The binder covers a largely hydrophobic surface on the target, formed by several helices and the loops beside them, where leucines and a phenylalanine lie among polar groups. The target is a putative DNA-binding protein of the excisionase family from Deinococcus, and the binder is a nanobody, numbered sequentially along its chain.

Target sequence: MTNHMTPLDTKDLTPMTDRTTLVPQVYTPKEAETLLRLSKNTVNALLNSGQLRAVRYGRKWLIPHAAIAEFLQAETQ

Starting nanobody: QVQLVETGGGLVQAGGSLRLSCAASGSISSLNAVGWFRQAPGKEREFVATIIVLFGVAYYADSVKGRFTISRDNGKNMVYLQMHSLKPEDTAIYYCAAIEIDRDSPNRRYKYWGQGTQVTVSS

In silico complex, binder last:
Amino acid sequence: MTNHMTPLDTKDLTPMTDRTTLVPQVYTPKEAETLLRLSKNTVNALLNSGQLRAVRYGRKWLIPHAAIAEFLQAETQ
Amino acid sequence: QVQLVETGGGLVQAGGSLRLSCAASGSISSLNAVGWFRQAPGKEREFVATIIVLFGVAYYADSVKGRFTISRDNGKNMVYLQMHSLKPEDTAIYYCAAIEIDRDSPNRRYKYWGQGTQVTVSS
């Protein structure tokens, strides 16, 4: 199933609802340092401990947008 | 030290719209994130949305995605929550809250809180 095929001819369809959001779907560790205002060492510790959820792809960490939300919510109690 | 004041709450019919505002007493650029939480009677406070001040990147609870939009105006030290398609279950006290910048602490806490504004959605 080609689950993201959208007709591009209709004016009321934005083929990428991404126009209503300017957020990346995935972040690098460097972007997370800047976004969360955390030091490199702190971000690395969070990634290695699993406290910031991410996917390891080869030597790269890829941090999902949702993982940032989870991290920002975890300390609200 | 930052003080947060919410405005814009009120009574609205289901399907209606409402815009909440959060005014900060200082520059919001000194904060990492500003967000909205809500608490219905007898329930735990729950996350609604937050925005990363520097980049304007927003995060939403699943229950409000597609209906609510958070935005900020750094020049006016304001954060807004635009709510559409309101449902009775959105009835709650809405709180503006902010995360202080701390580069070396992984413990991200909403440290500053407003007093809340009531949103009531009638059927």

At the outset, the binder's CDR2 lies against target Leu35 and Leu72, CDR1 meets Leu36 and Arg37, and CDR3 reaches Ser39, Thr42, Leu46 and Phe71. All structures and outcomes here are computed predictions, unverified by experiment. Each candidate is built from and compared with the current lead, initially the starting nanobody.

## Candidate 1: positions 101 and 104

Changing isoleucine 101 to phenylalanine and aspartate 104 to serine probably makes no difference to predicted binding. In CDR3, position 101 moves from target Arg37 to Leu38, and position 104 loses its hydrogen bond to target Ser39. The pose shifts, with gains and losses elsewhere that may cancel out. Neither change is kept.

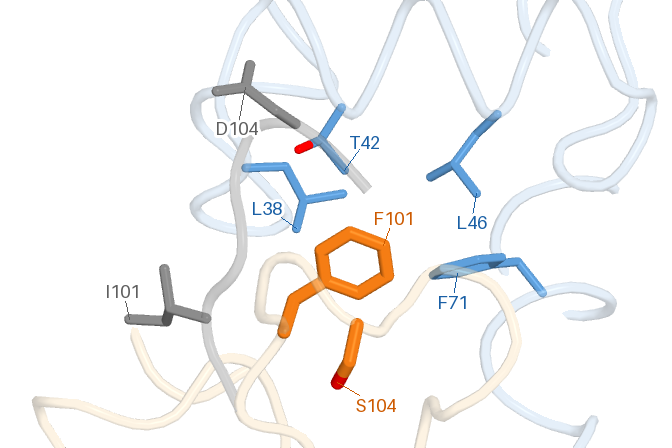
Isoleucine 101 to phenylalanine and aspartate 104 to serine near target Leu38 and Thr42, with the old binder overlaid on the new pose, old side chains gray, new ones orange and target residues blue. The close-ups each come from a single predicted structure, whose polar contacts are dashed; the discussion ignores those that don't recur across predictions.

## Candidate 2: positions 106 and 108

With proline 106 to threonine and arginine 108 to isoleucine, the binder is predicted to bind more avidly. Thr106 in CDR3 gives up proline's contact with target Thr42, stays against Leu46 and adds a backbone hydrogen bond to Gln51. Ile108 meets target Phe71 as arginine did, plausibly suiting the ring better without a charge. Either could be responsible, and both enter the current lead.

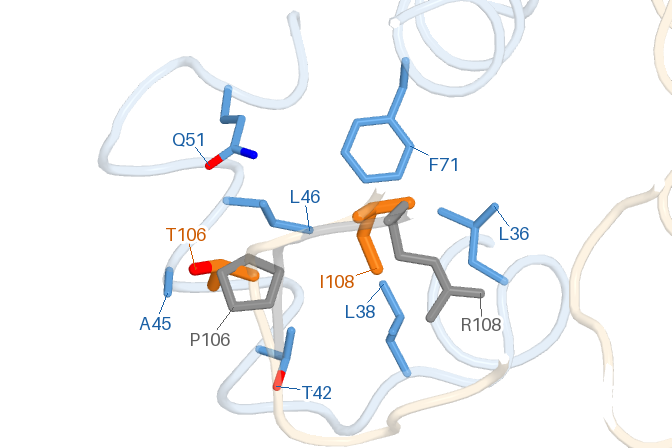
Proline 106 to threonine and arginine 108 to isoleucine beside target Leu46, Gln51 and Phe71.

## Candidate 3: positions 101 and 103

For isoleucine 101 to tyrosine with arginine 103 to glycine, the predicted call is reduced binding. Arg103 holds target Ser39 and Thr42 through backbone hydrogen bonds, whereas glycine only grazes Thr42, perhaps because it loosens CDR3. The pose shifts, and Tyr101 leaves target Arg37 for Leu38 and a hydrogen bond to Thr42. The pair is dropped.

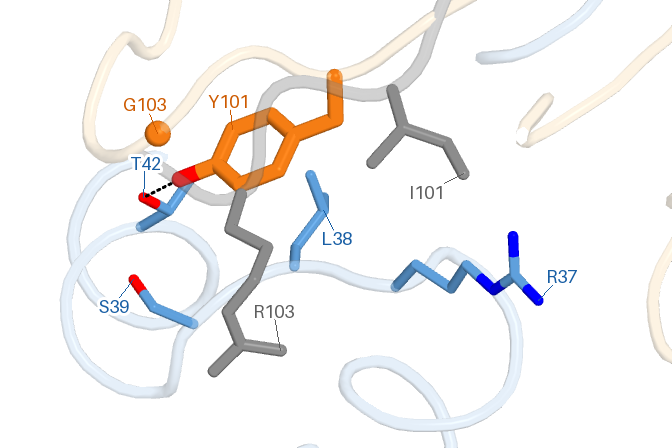
Isoleucine 101 to tyrosine and arginine 103 to glycine near target Arg37, Leu38, Ser39 and Thr42.

## Candidate 4: positions 50 and 110

Threonine 50 to valine with tyrosine 110 to phenylalanine is expected to give a worse binder. Valine in CDR2 rests on target Leu72 just as threonine does. Tyr110 in CDR3 both touches Leu72 and hydrogen-bonds to its backbone, while phenylalanine, lacking the hydroxyl, hardly reaches it. That lost bond is a plausible cause, though valine may contribute. Neither is kept.

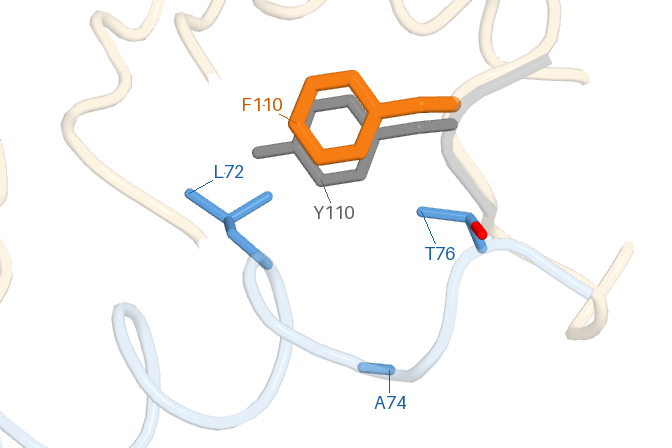
Tyrosine 110 to phenylalanine near target Leu72, Ala74 and Thr76.

## Candidate 5: position 32

With asparagine 32 to leucine, the binder's hold is predicted to tighten. This CDR1 position trades a hydrogen bond to the backbone of target Leu36 for nonpolar contact with that residue, and binder Ser29 loses its bond to target Arg37. Burying one leucine against another seems to be worth more than both bonds. Leu32 joins the current lead.

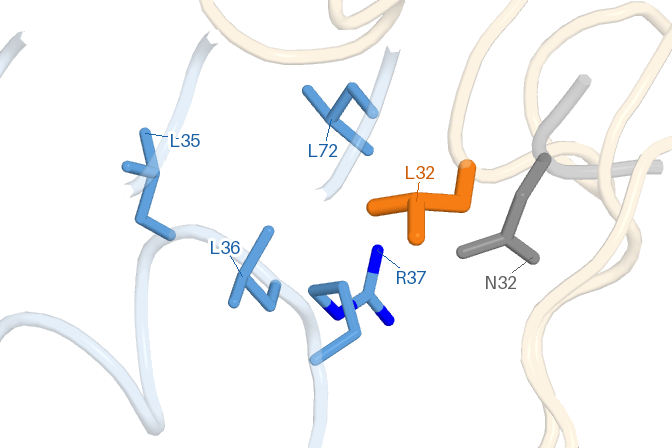
Asparagine 32 to leucine beside target Leu35, Leu36 and Arg37.

## Candidate 6: position 101

Isoleucine 101 to tyrosine, this time alone, probably leaves computed binding as it is. Tyrosine keeps the contact with target Arg37 and adds a hydrogen bond, which may gain little if water serves the arginine equally well. This points toward Gly103 as the trouble in candidate 3, although the lead has since changed. Ile101 stays.

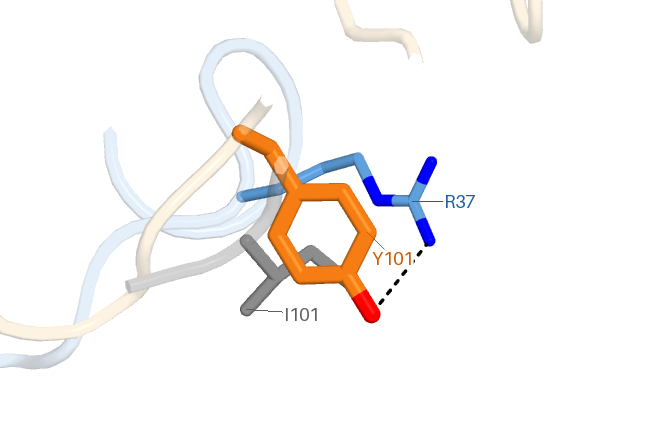
Isoleucine 101 to tyrosine beside target Arg37.

## Candidate 7: position 59

With lysine in place of tyrosine 59, the binder is expected to bind far less avidly. The tyrosine in CDR2 covers target His65, Ile68, Ala69 and Leu72, and with lysine the model cannot place the binder reliably. A charge is probably costly on this mostly nonpolar patch. The change is discarded.

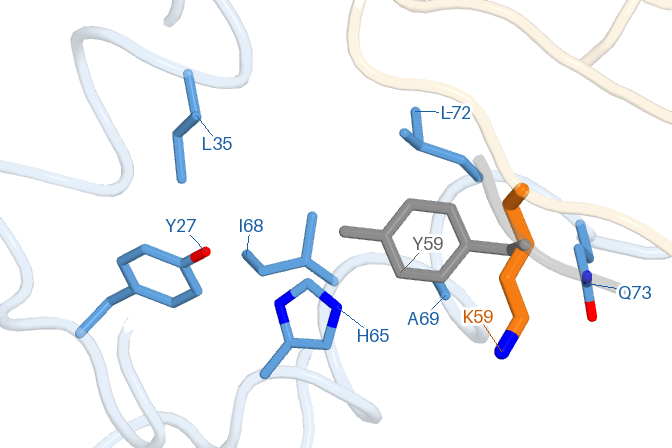
Tyrosine 59 to lysine near target His65, Ile68, Ala69 and Leu72.

## Candidate 8: positions 54 and 59

For leucine 54 to glycine with tyrosine 59 to valine, the prediction is enhanced binding. Gly54 in CDR2 gives up leucine's contact with target Arg37. Val59 keeps only Ala69 and Leu72 of tyrosine's partners, while binder Val57 regains target Leu35. Unlike lysine, valine is uncharged, and the smaller residues may let the loop settle better, though neither can be credited alone. Both enter the current lead.

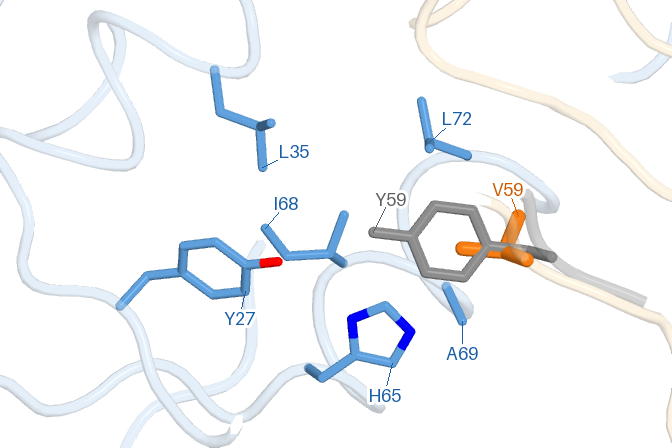
Tyrosine 59 to valine near target Leu35, Ala69 and Leu72.

## Candidate 9: position 105

Serine 105 to leucine is predicted to make a much worse binder. The serine in CDR3 only brushes target Leu38 and Thr42, yet leucine leaves no dependable pose. Such light contacts do not explain the loss; a larger side chain may crowd the site or distort the loop. Ser105 stays.

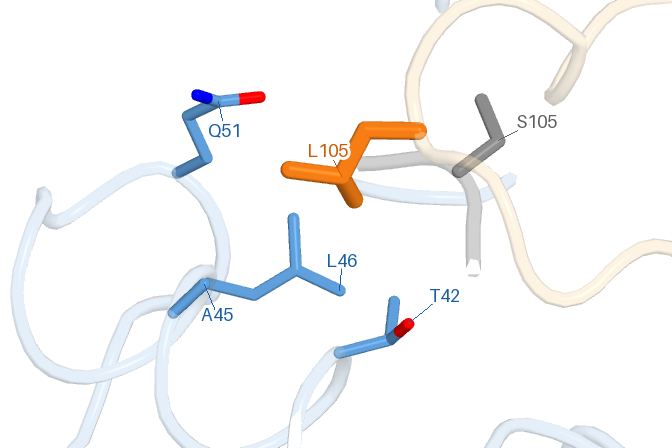
Serine 105 to leucine near target Thr42, Ala45, Leu46 and Gln51.

## Candidate 10: positions 32 and 108

With leucine 32 to asparagine and isoleucine 108 to methionine, the modelled hold loosens sharply. Asn32 recovers its hydrogen bond to the backbone of target Leu36 but no longer nestles against that residue, undoing candidate 5. Met108 keeps target Phe71 and Leu72 and adds Leu36. The reversal likely explains part of the loss, but the contacts do not account for its size. Both are dropped.

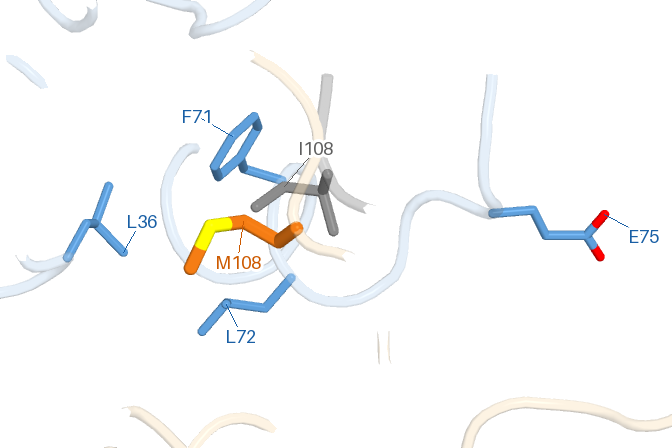
Isoleucine 108 to methionine among target Leu36, Phe71 and Leu72.

## Candidate 11: positions 50 and 108

Threonine 50 to valine with isoleucine 108 to arginine impairs predicted binding. Position 50 again stays on target Leu72. Arg108 keeps Phe71 but exchanges Leu72 for Leu38, and binder Val59 also loses Leu72. Poorer coverage of that leucine is a plausible cause, although Val50, shared with candidate 4, cannot be cleared. The current lead stands.

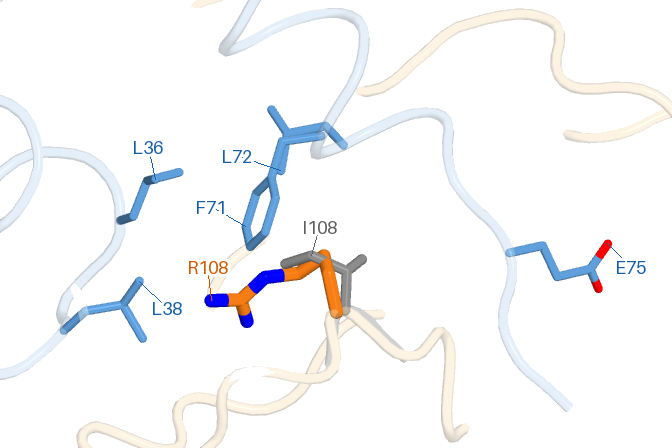
Isoleucine 108 to arginine near target Leu38, Phe71 and Leu72.

## Candidate 12: positions 32 and 110

With leucine 32 to isoleucine and tyrosine 110 to asparagine, the binder is predicted to bind much more weakly. Leu32 lies against target Leu36 and Arg37, and Tyr110 bonds to the Leu72 backbone; the variant has no trustworthy pose. Isoleucine's different branching may fit poorly, or asparagine may be too short for the bond. Neither is kept.

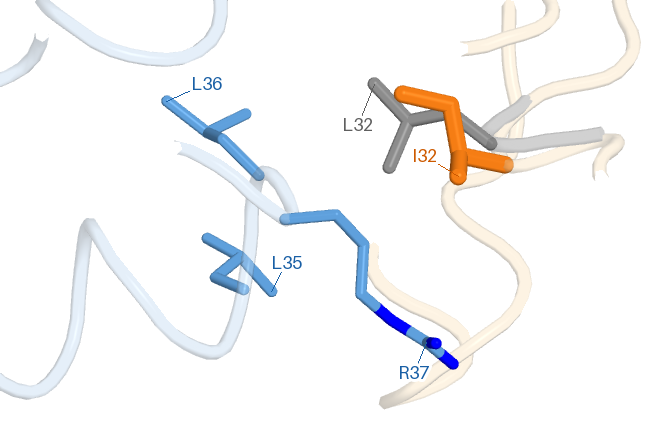
Leucine 32 to isoleucine near target Leu35, Leu36 and Arg37, with the variant overlaid on the earlier pose.

## Candidate 13: positions 58 and 105

Alanine 58 to tyrosine with serine 105 to asparagine is predicted to reduce binding. Alanine in CDR2 only skims target His65, whereas tyrosine reaches Thr17 and makes a backbone hydrogen bond to His65. Asn105 touches the target as lightly as serine. The pose shifts and binder Val59 loses target Leu72, which may outweigh new contacts at Arg37. The pair is dropped.

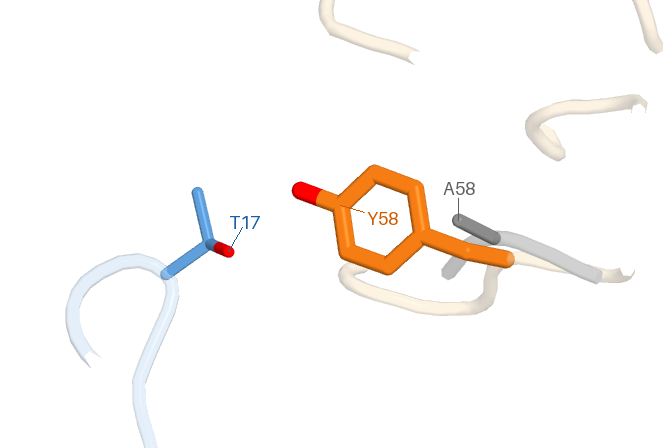
Alanine 58 to tyrosine beside target Thr17, with the old binder overlaid on the new pose.

## Candidate 14: positions 57 and 103

Valine 57 to isoleucine with arginine 103 to asparagine is expected to yield a weaker binder. Asn103 preserves the backbone hydrogen bonds to target Ser39 and Thr42 and now leans on Leu38. In CDR2, Ile57 only grazes target Leu35, where valine sits firmly, and binder Val59 loses target Leu72. That suggests a disturbed CDR2 fit, without isolating it. Neither is kept.

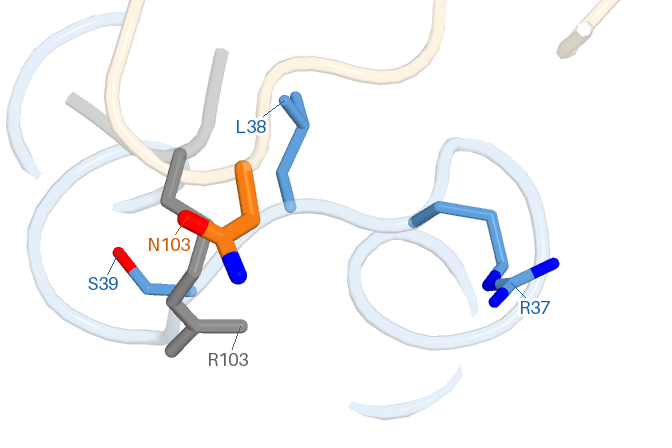
Arginine 103 to asparagine near target Arg37, Leu38 and Ser39.

## Candidate 15: position 110

With tyrosine 110 to lysine, the expected hold loosens greatly. Tyrosine hydrogen-bonds to the backbone of target Leu72, and lysine leaves the binder without a credible pose. Together with the phenylalanine and asparagine variants, this suggests that both ring and hydroxyl matter, though only lysine is tested alone. Tyr110 stays.

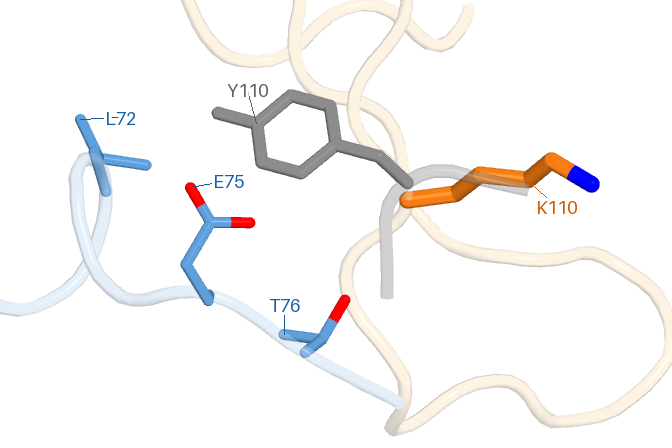
Tyrosine 110 to lysine near target Leu72, Glu75 and Thr76.

## Candidate 16: positions 52 and 55

Isoleucine 52 to lysine with phenylalanine 55 to alanine severely impairs modelled binding. In CDR2, Ile52 bridges target Leu35 and Leu72, and Phe55 covers Thr34 and Leu35. No reliable pose survives, plausibly because one change puts a charge between leucines and the other strips away nonpolar surface. Both are discarded.

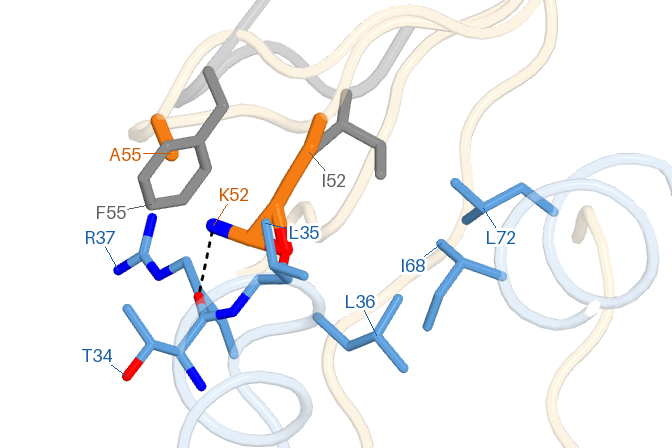
Isoleucine 52 to lysine and phenylalanine 55 to alanine near target Thr34, Leu35 and Leu72.

## What the predictions favor

The best design is candidate 8, carrying Leu32, Gly54, Val59, Thr106 and Ile108. It is predicted to bind far better than the start, with moderate confidence in the modelled interface.

Final nanobody: QVQLVETGGGLVQAGGSLRLSCAASGSISSLLAVGWFRQAPGKEREFVATIIVGFGVAVYADSVKGRFTISRDNGKNMVYLQMHSLKPEDTAIYYCAAIEIDRDSTNIRYKYWGQGTQVTVSS

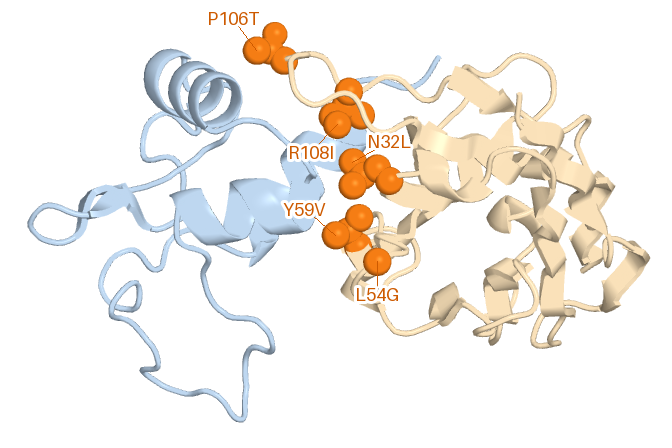
The final complex, with the target pale blue, the binder pale orange and side chains that differ from the start as orange spheres.

The predictions favor nonpolar cover for the target's hydrophobic residues: binder Leu32 on Leu36, Ile52, Phe55 and Val57 around Leu35, Val59 on Ala69 and Leu72, and Ile108 on Phe71 and Leu72. Favored polar contacts involve backbone atoms, with binder Tyr110 bonding to target Leu72, Arg103 to Ser39 and Thr42, and Thr106 to Gln51. Position 101 tolerates isoleucine or tyrosine.

The clearest things to avoid are lysine at binder positions 59 and 110 and leucine at 105. Paired changes also caution against charge at 52 or 108, glycine at 103, and anything that uncovers target Leu35 or Leu72.